# Redesigning a minibinder against a FlgN family protein

The target is a FlgN family protein from Dethiosulfovibrio.

Target sequence: MWSSEIVGVIERQTEAIHRVLSVVVKQREALKEGRLELLKDLLKDMDQAHQEAITAESMRIQVVNKIAESRKCSPTLNELAASGTLEESEAMLKAGKALRAAVESARSEMALLNSLVEENKALNDMLIDEWRRLGGNQSLSSLDLKG

Starting binder: MSKLVKKLLKVIEAYKEFLKALVELLMSFLDDDEDDEETEEAIEDLEKAFEAFSESLEELEEEEKKQ

Computed backbone of the complex, before any changes:
């Protein structure tokens, strides 16, 4: 049941992306609140989400490539759907629609997180530059400080 | 503290780059982008991003031990 295998790996990846998104949302919220302790607590969740996502993607690539080769079509959703019966095509395209929605949500969350990370990096860089200008990484004497 | 914050932000950036690589691979599958060479490059990028995340996480854990 080749189309069921395609649907299965698509659904698994959709679930993996939802889990990634759950972590990203928590990270974004923790960063906005300045809760570094919470960001550290999310490390295990981040590691698990990464491992699950790469495992799911490796399986998707393997299954899709094997079936596309057998069916003599390109390893893409639309080509696989075109090679199946109406029922097989509808099932695969429905699963693909859910995956696409998850991917678009991931893009939105990445953009929000990227914006927050860049803001925090700029603030950190400004503080580090100010300390360097005042001699913070070298021996200091009271005569070297203005003020 | 400043080193710990930098390492944490580095882990988050690595996570973001991993997700970006994953999204690119999935959009190739969903949008009929059929260039086999680009697909192989995207797989390599995903693997590199995962390795960078793992390395960044190890660096963060080592920095925490110094606190």
């Amino acid at each position: 049941m080749w189309s069921s295998e395609i649907v299965g790996v698509i659904e698994r990846q959709t679930e993996a992306i939802h889990r990634v998104l759950s972590v990203v949302v928590k990270q974004r919220e923790a960063l906005k609140e300045g809760r570094l302790e919470l960001l550290k607590d999310l490390l295990k969740d981040m590691d698990q989400a990464h491992q699950e996502a790469i495992t799911a993607e490796s399986m998707r690539i393997q299954v899709v490539n094997k079936i596309a080769e057998s069916r003599k079509c390109s390893p893409t959703l639309n080509e696989l759907a075109a090679s199946g019966t109406l029922e097989e095509s509808e099932a695969m395209l429905k699963a693909g629609k859910a995956l696409r929605a998850a991917v678009e949500s991931a893009r939105s969350e990445m953009a929000l997180l990227n914006s927050l990370v860049e803001e925090n990096k700029a603030l950190n860089d400004m503080l580090i530059d100010e300390w360097r200008r005042l001699g913070g990484n070298q021996s200091l004497s009271s005569l070297d400080l203005k003020g | 503290m400043s080193k710990l914050v930098k390492k944490l932000l580095k882990v988050i950036e690595a996570y973001k780059e991993f997700l970006k690589a994953l999204v690119e691979l999935l959009m190739s599958f969903l949008d009929d982008d059929e260039d086999d060479e680009e697909t192989e490059e995207a797989i390599e990028d995903l693997e590199k991003a995962f390795e960078a995340f793992s390395e960044s996480l190890e660096e963060l854990e080592e920095e925490e031990k110094k606190q």

The structures and the outcomes below are all computed: each result is a predicted change in binding, not something measured.

## M27L

The first round's substitution, M27L on helix 1 of the binder, ranks level with the baseline. M27 rests against the target's V103, and L27 keeps that contact and adds R107. Both side chains are uncharged, greasy and similar in bulk, which probably explains why little changes. The starting design remains the baseline.

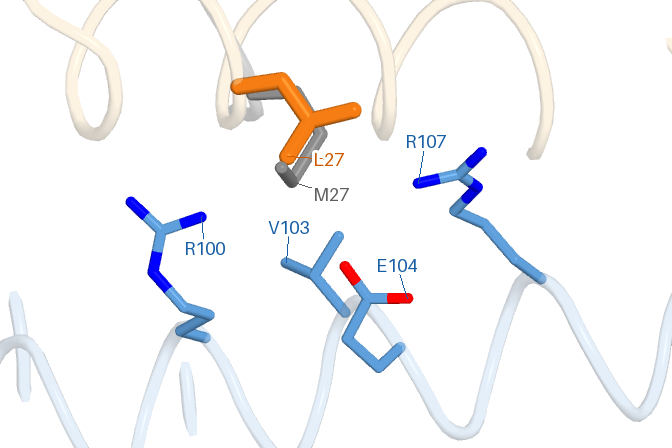
M27L, with the old side chain in gray, the new one in orange and the target's R100, V103, E104 and R107 in blue. Dashes in these pictures mark polar contacts in a single prediction; the text goes by what most predictions agree on, which may be fewer bonds.

## L26N

L26N, also on helix 1, makes no real difference to the ranking. L26 reaches a broad patch of the target: Q13, I17, E57, R60, L99 and V103. N26 touches only L99 and V103 but hydrogen-bonds to E57 and R60. The new polar contacts may offset the lost greasy ones. The substitution is not carried forward.

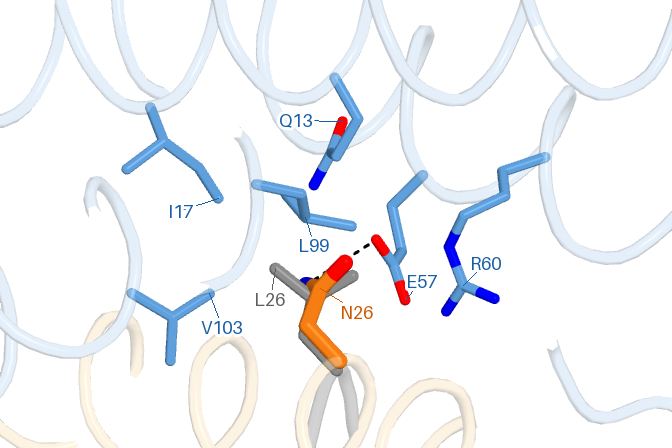
L26N beside the target's Q13, I17, E57, R60, L99 and V103.

## F50Q

On helix 2, F50Q leaves the predicted binding essentially unchanged. The binder's F50 lies against the target's H50 and I54, while Q50 keeps only I54. Binder residues D32 and L46 also lose contacts, with T76 and I54 respectively. The contacts do not explain why these losses cost nothing. F50 stays in the baseline.

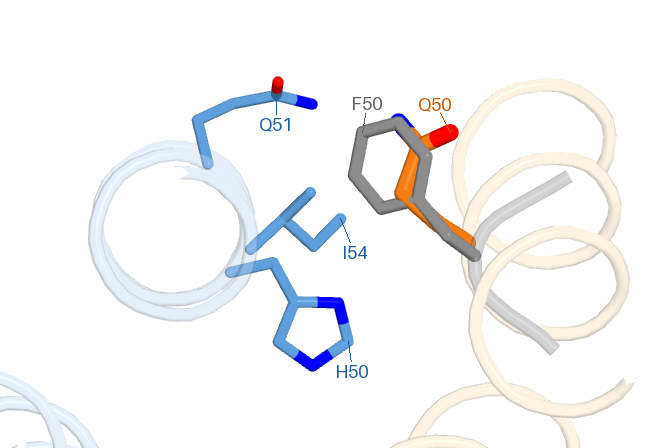
F50Q beside the target's H50, Q51 and I54.

## V23F

V23F ranks better than the baseline. On helix 1, V23 touches the target's V103 and R107; F23 holds both and extends to I17 and A106. As the only substitution in the round, it can take the credit, and the likely reason is that a larger, aromatic side chain covers more of this mostly nonpolar surface. F23 is carried forward.

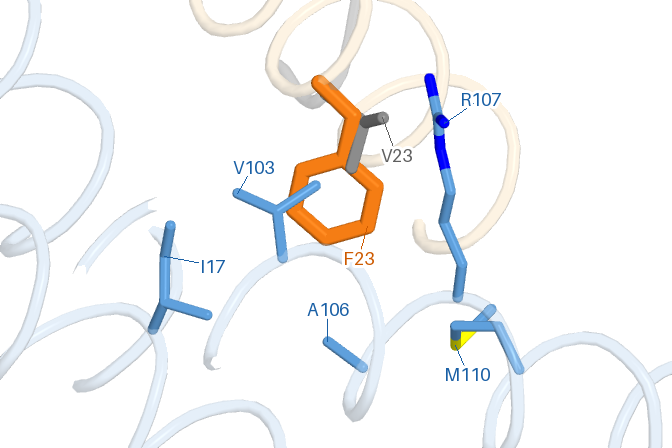
V23F beside the target's I17, V103, A106, R107 and M110.

## L9I/L46I

L9I on helix 1 and L46I on helix 2, tried together, rank worse than the baseline. L9 has only marginal contact with the target, near L31, V117 and N120, and I9 sits more firmly against V117 and K121. I46 keeps L46's contact with I54. Nothing in these contacts accounts for the drop, and the round cannot say which substitution is responsible. Both leucines stay.

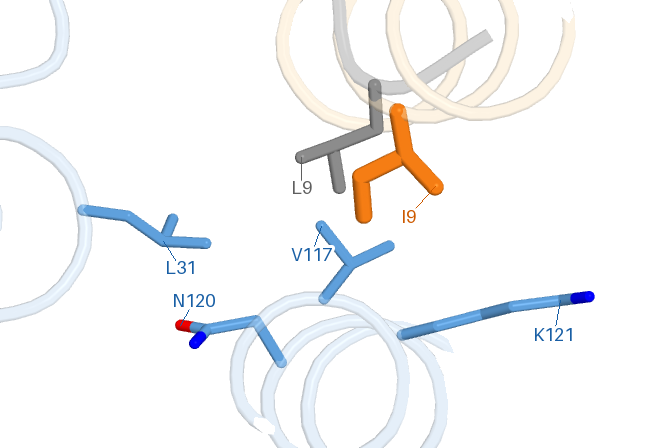
L9I beside the target's L31, V117, N120 and K121.

## Y15F/L30Y

Y15F and L30Y, both on helix 1, together rank higher than the baseline. F15 keeps Y15's contacts with the target's M46 and H50 and adds V23. L30 touches G96, L99 and R100, and its backbone hydrogen-bonds to R100. Y30 trades L99 for L77, and its side chain hydrogen-bonds to the backbone of G96 and R100. Tyrosine may suit this spot because it offers both a ring and a polar group, but the two substitutions share the credit. Both join F23 in the baseline.

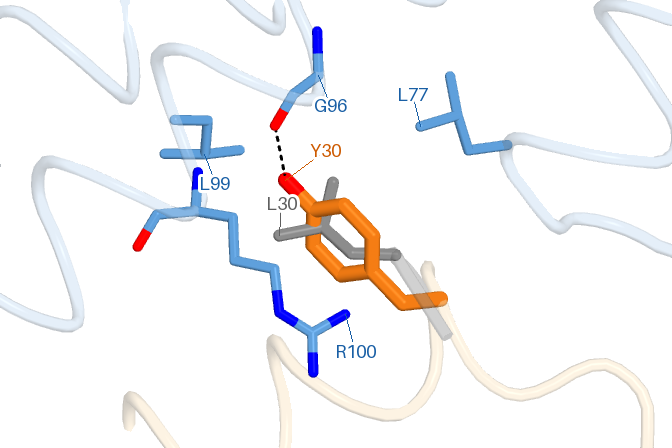
L30Y beside the target's L77, G96, L99 and R100.

## S2N/L22F

S2N and L22F, again on helix 1, are predicted to weaken binding. S2 only grazes the target's I128, and N2 has no lasting contact. F22 keeps L22's contacts with A53 and E57 and adds I17, so the ranking falls even though contact grows at this position. The bulkier ring may fit less comfortably, but the pairing leaves the cause open. Neither substitution is kept.

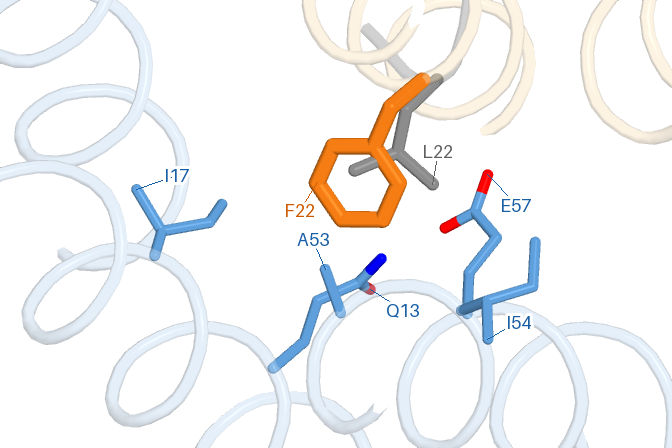
L22F beside the target's Q13, I17, A53, I54 and E57.

## L22E/L26A

With L22E and L26A together, the design ranks far worse. E22 hydrogen-bonds to the target's Q13 but lies close to E57, which carries the same charge. A26 gives up L26's contacts with Q13, L99 and V103, along with its backbone hydrogen bond to E57. The modelled binder also shifts on the target. Repulsion at E57 is a plausible part of the cost, though the round does not separate it from the loss of bulk at position 26. Both leucines remain.

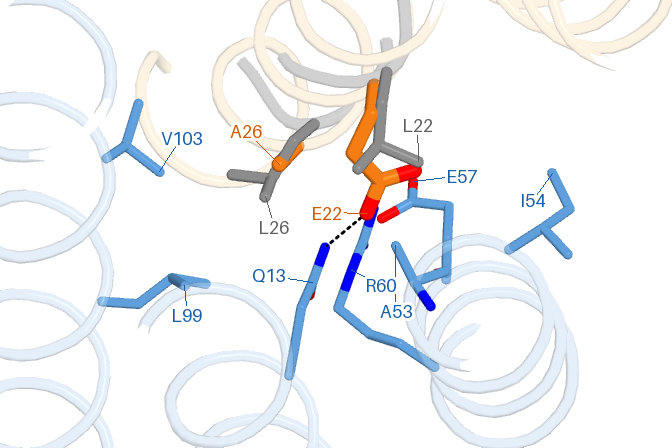
L22E and L26A beside the target's Q13, A53, I54, E57, R60, L99 and V103.

## L8I/D32F

L8I on helix 1 and D32F in the loop after it together rank far lower than the baseline. L8 lies against the target's L39 and L43, and D32 hydrogen-bonds to T76. Neither replacement holds a steady contact, and the binder is modelled in a different pose. Phenylalanine's side chain cannot replace aspartate's hydrogen bond, which may contribute, but the blame cannot be divided. L8 and D32 stay.

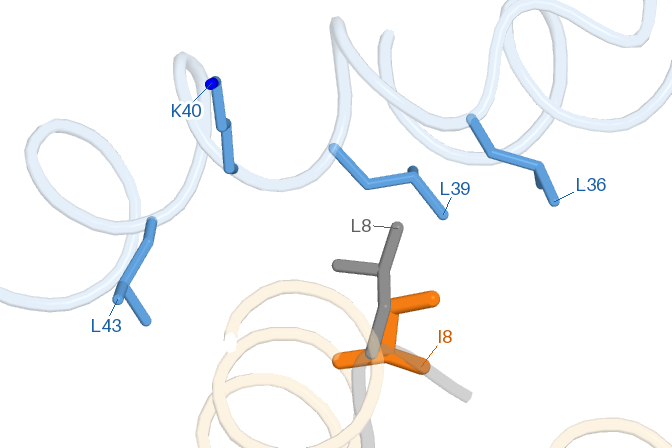
L8I beside the target's L36, L39, K40 and L43.

## E13D/F15V

E13D and F15V on helix 1 are, as a pair, predicted to weaken binding greatly. E13 sits near the target's E118, a like charge, and D13 has no stable contact. F15 touches V23, M46 and H50; V15 meets V24, M110 and L113 instead, in a different overall pose. Valine's smaller, non-aromatic side chain may anchor the helix less well here, though E13D could also matter. The baseline keeps E13 and F15.

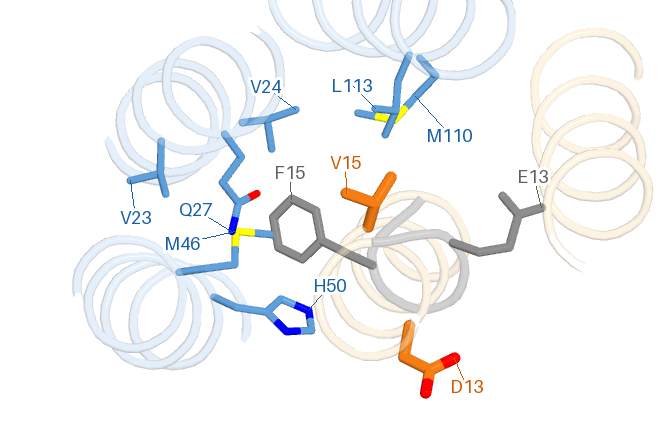
E13D and F15V beside the target's V23, V24, Q27, M46, H50, M110 and L113.

## M1N/K16L

M1N at the binder's first residue and K16L on helix 1 together rank better than the baseline. Residue 1 touches nothing on the target in either form. K16 contacts and hydrogen-bonds to N114; L16 loses that bond but reaches M110 and L113 as well as N114. A greasy side chain probably suits these two nonpolar neighbors better than a charged one. That makes K16L the likelier source of the gain, though it is not tested alone. Both substitutions are carried forward.

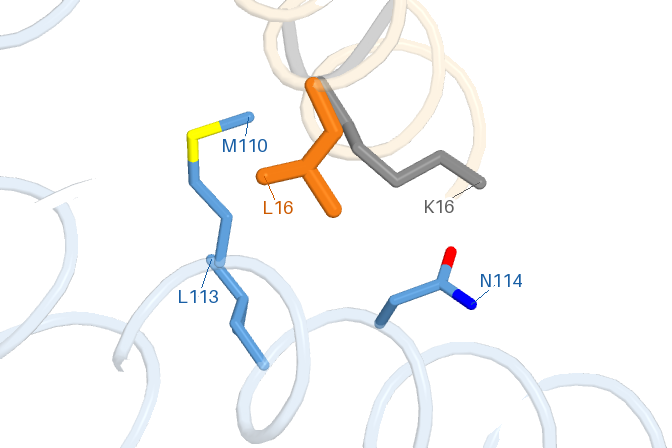
K16L beside the target's M110, L113 and N114.

## L25K

L25K, a lone substitution on helix 1, ranks far worse. L25 touches the target's E57 and I61. K25 still touches I61 and forms a salt bridge with E57, an apparently favorable exchange. Elsewhere, V5 loses L36 and N124, and L22 loses A53. Placing a charge against I61 may be costly, but the contacts do not fully explain so large a fall. L25 stays.

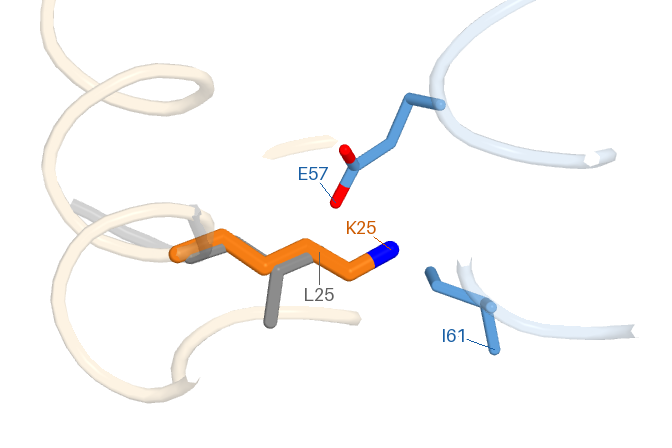
L25K beside the target's E57 and I61.

## L22N/L46K

L22N on helix 1 and L46K on helix 2 together rank worse than the baseline. L22 touches the target's A53, I54 and E57, whereas N22 only skims E57. K46 exchanges L46's contact with I54 for a salt bridge to E57. Polar side chains are probably a poor match for A53 and I54, but the two effects are not separated. Neither substitution is kept.

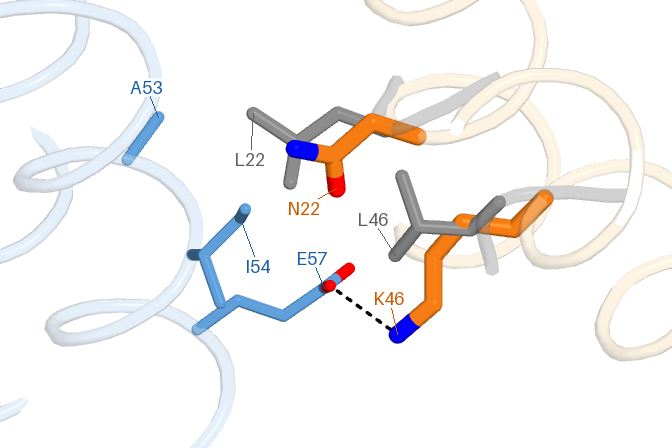
L22N and L46K beside the target's A53, I54 and E57.

## F15L/Y30L

F15L and Y30L on helix 1 together rank far lower. L15 still touches the target's M46 and H50. L30 regains L99 and a backbone hydrogen bond to R100, but loses L77 and the tyrosine side chain's hydrogen bonds to the backbone of G96 and R100. Losing two aromatic rings and those bonds may well be the cost, without showing which position matters more. F15 and Y30 stay.

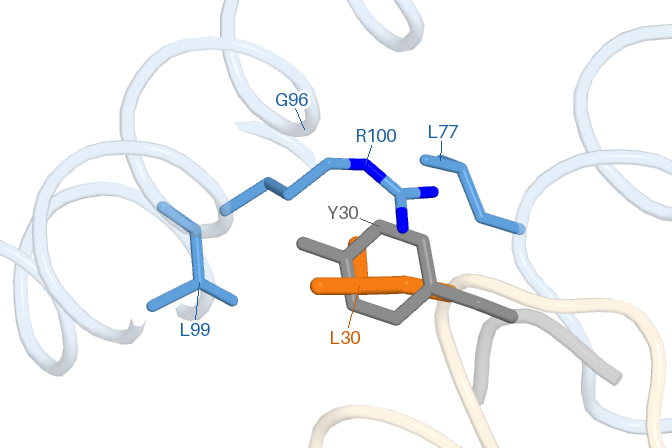
Y30L beside the target's L77, G96, L99 and R100.

## L9F

L9F on helix 1 ranks about even with the baseline. L9 touches the target's N120 and K121, and the larger F9 adds L31, L36 and V117. Meanwhile S2 loses its backbone hydrogen bond to N124 and its contact with I128, and V5 loses N124. The gains and losses may simply cancel. L9 is retained.

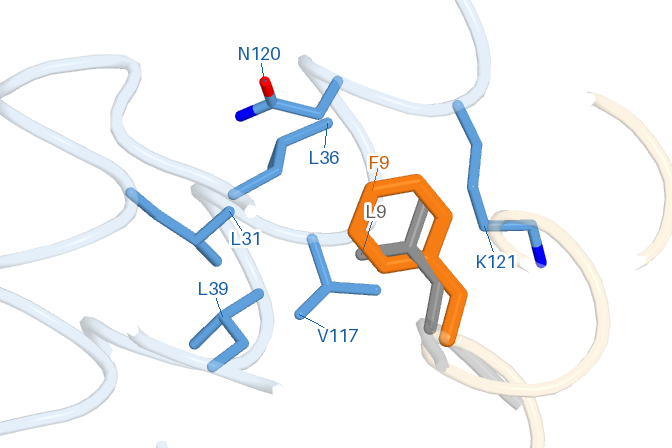
L9F beside the target's L31, L36, L39, V117, N120 and K121.

## E64Q

Near the end of helix 2, E64Q brings no meaningful change in rank. E64 forms a salt bridge with the target's K40; the uncharged Q64 cannot, and only brushes K40 and L43. This salt bridge seems to add little to the predicted binding. E64 stays in the baseline.

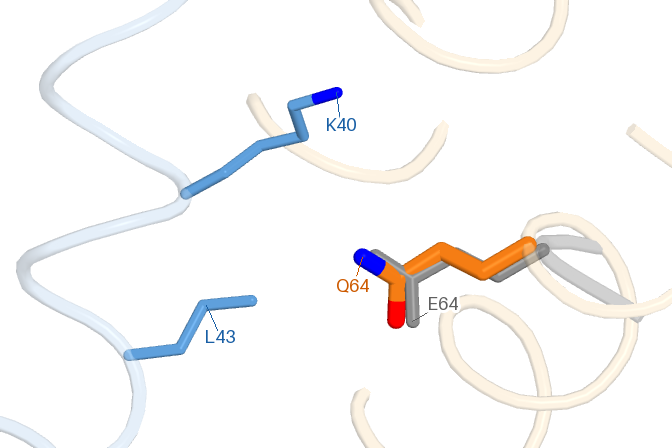
E64Q beside the target's K40 and L43.

## F29L

F29L, near the end of helix 1, performs on a par with the baseline. L29 keeps every contact F29 makes with the target, namely I10, R60, V64, T76 and L77, including the backbone-to-backbone hydrogen bond with L77. An aromatic ring therefore seems unnecessary here, provided the side chain is greasy and large enough. F29 is kept.

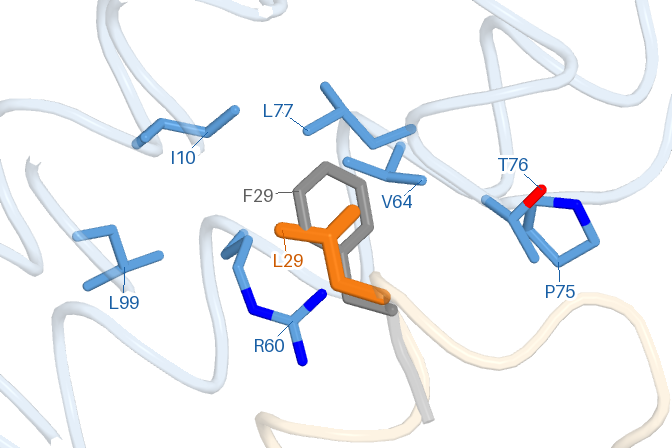
F29L beside the target's I10, R60, V64, P75, T76, L77 and L99.

## E13L/Y30M

E13L and Y30M on helix 1 together are predicted to weaken binding. E13 forms a salt bridge with the target's K121, which L13 replaces with contacts to V117 and E118. M30 touches L99 and R100 and has a backbone hydrogen bond to R100, but gives up L77, G96 and the tyrosine side chain's hydrogen bonds. Either loss of polar contact could contribute. Neither substitution is adopted.

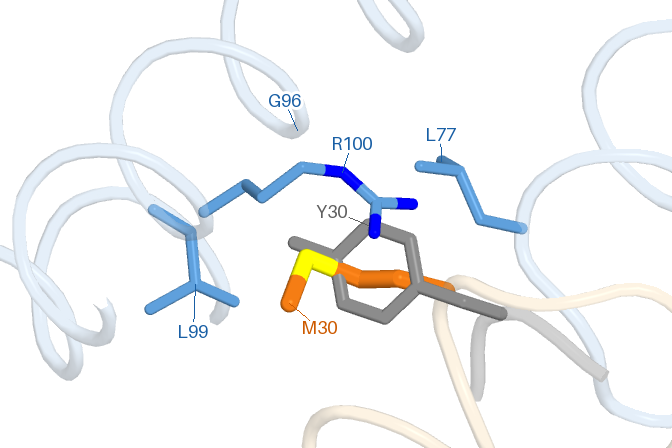
Y30M beside the target's L77, G96, L99 and R100.

## The final design

The best design overall carries M1N, Y15F, K16L, V23F and L30Y, and ranks far better than the starting binder.

Final binder: NSKLVKKLLKVIEAFLEFLKALFELLMSFYDDDEDDEETEEAIEDLEKAFEAFSESLEELEEEEKKQ

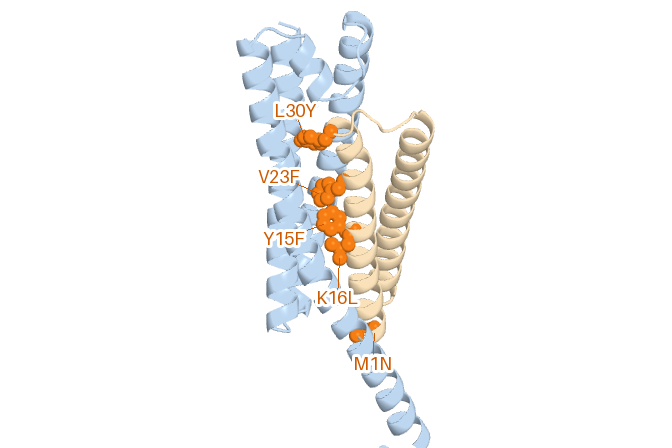
The whole final complex, with the target in pale blue, the binder in pale orange and the side chains that differ from the start as orange spheres.

## What this target wants from a binder

The predictions favor a greasy helix 1 with a few well-placed polar contacts. The clearest lesson is at position 23, where phenylalanine alone improves on valine against the target's I17, V103, A106 and R107. Position 25 calls for leucine beside E57 and I61: lysine alone is costly there, despite its salt bridge.

Other preferences are less certain because the substitutions came in pairs. Position 15 appears to want phenylalanine against M46 and H50, since the rounds that bring in valine or leucine fall sharply. Position 30 appears to want tyrosine, whose side chain bonds to the backbone of G96 and R100; the rounds with leucine or methionine both lose ground. Leucine looks better than lysine at 16, near M110 and L113. At 22, the rounds with phenylalanine, glutamate or asparagine all rank lower, so leucine is the safer choice beside A53, I54 and E57. Keeping L8, E13, D32 and L46 is also prudent, though none is tested alone.

Some positions are forgiving when changed singly: M27L, L26N, F50Q, L9F, E64Q and F29L all leave the ranking about where it was. What the predictions advise against is adding charge to the greasy face of helix 1, or trusting a new salt bridge or a longer set of contacts to guarantee a better binder.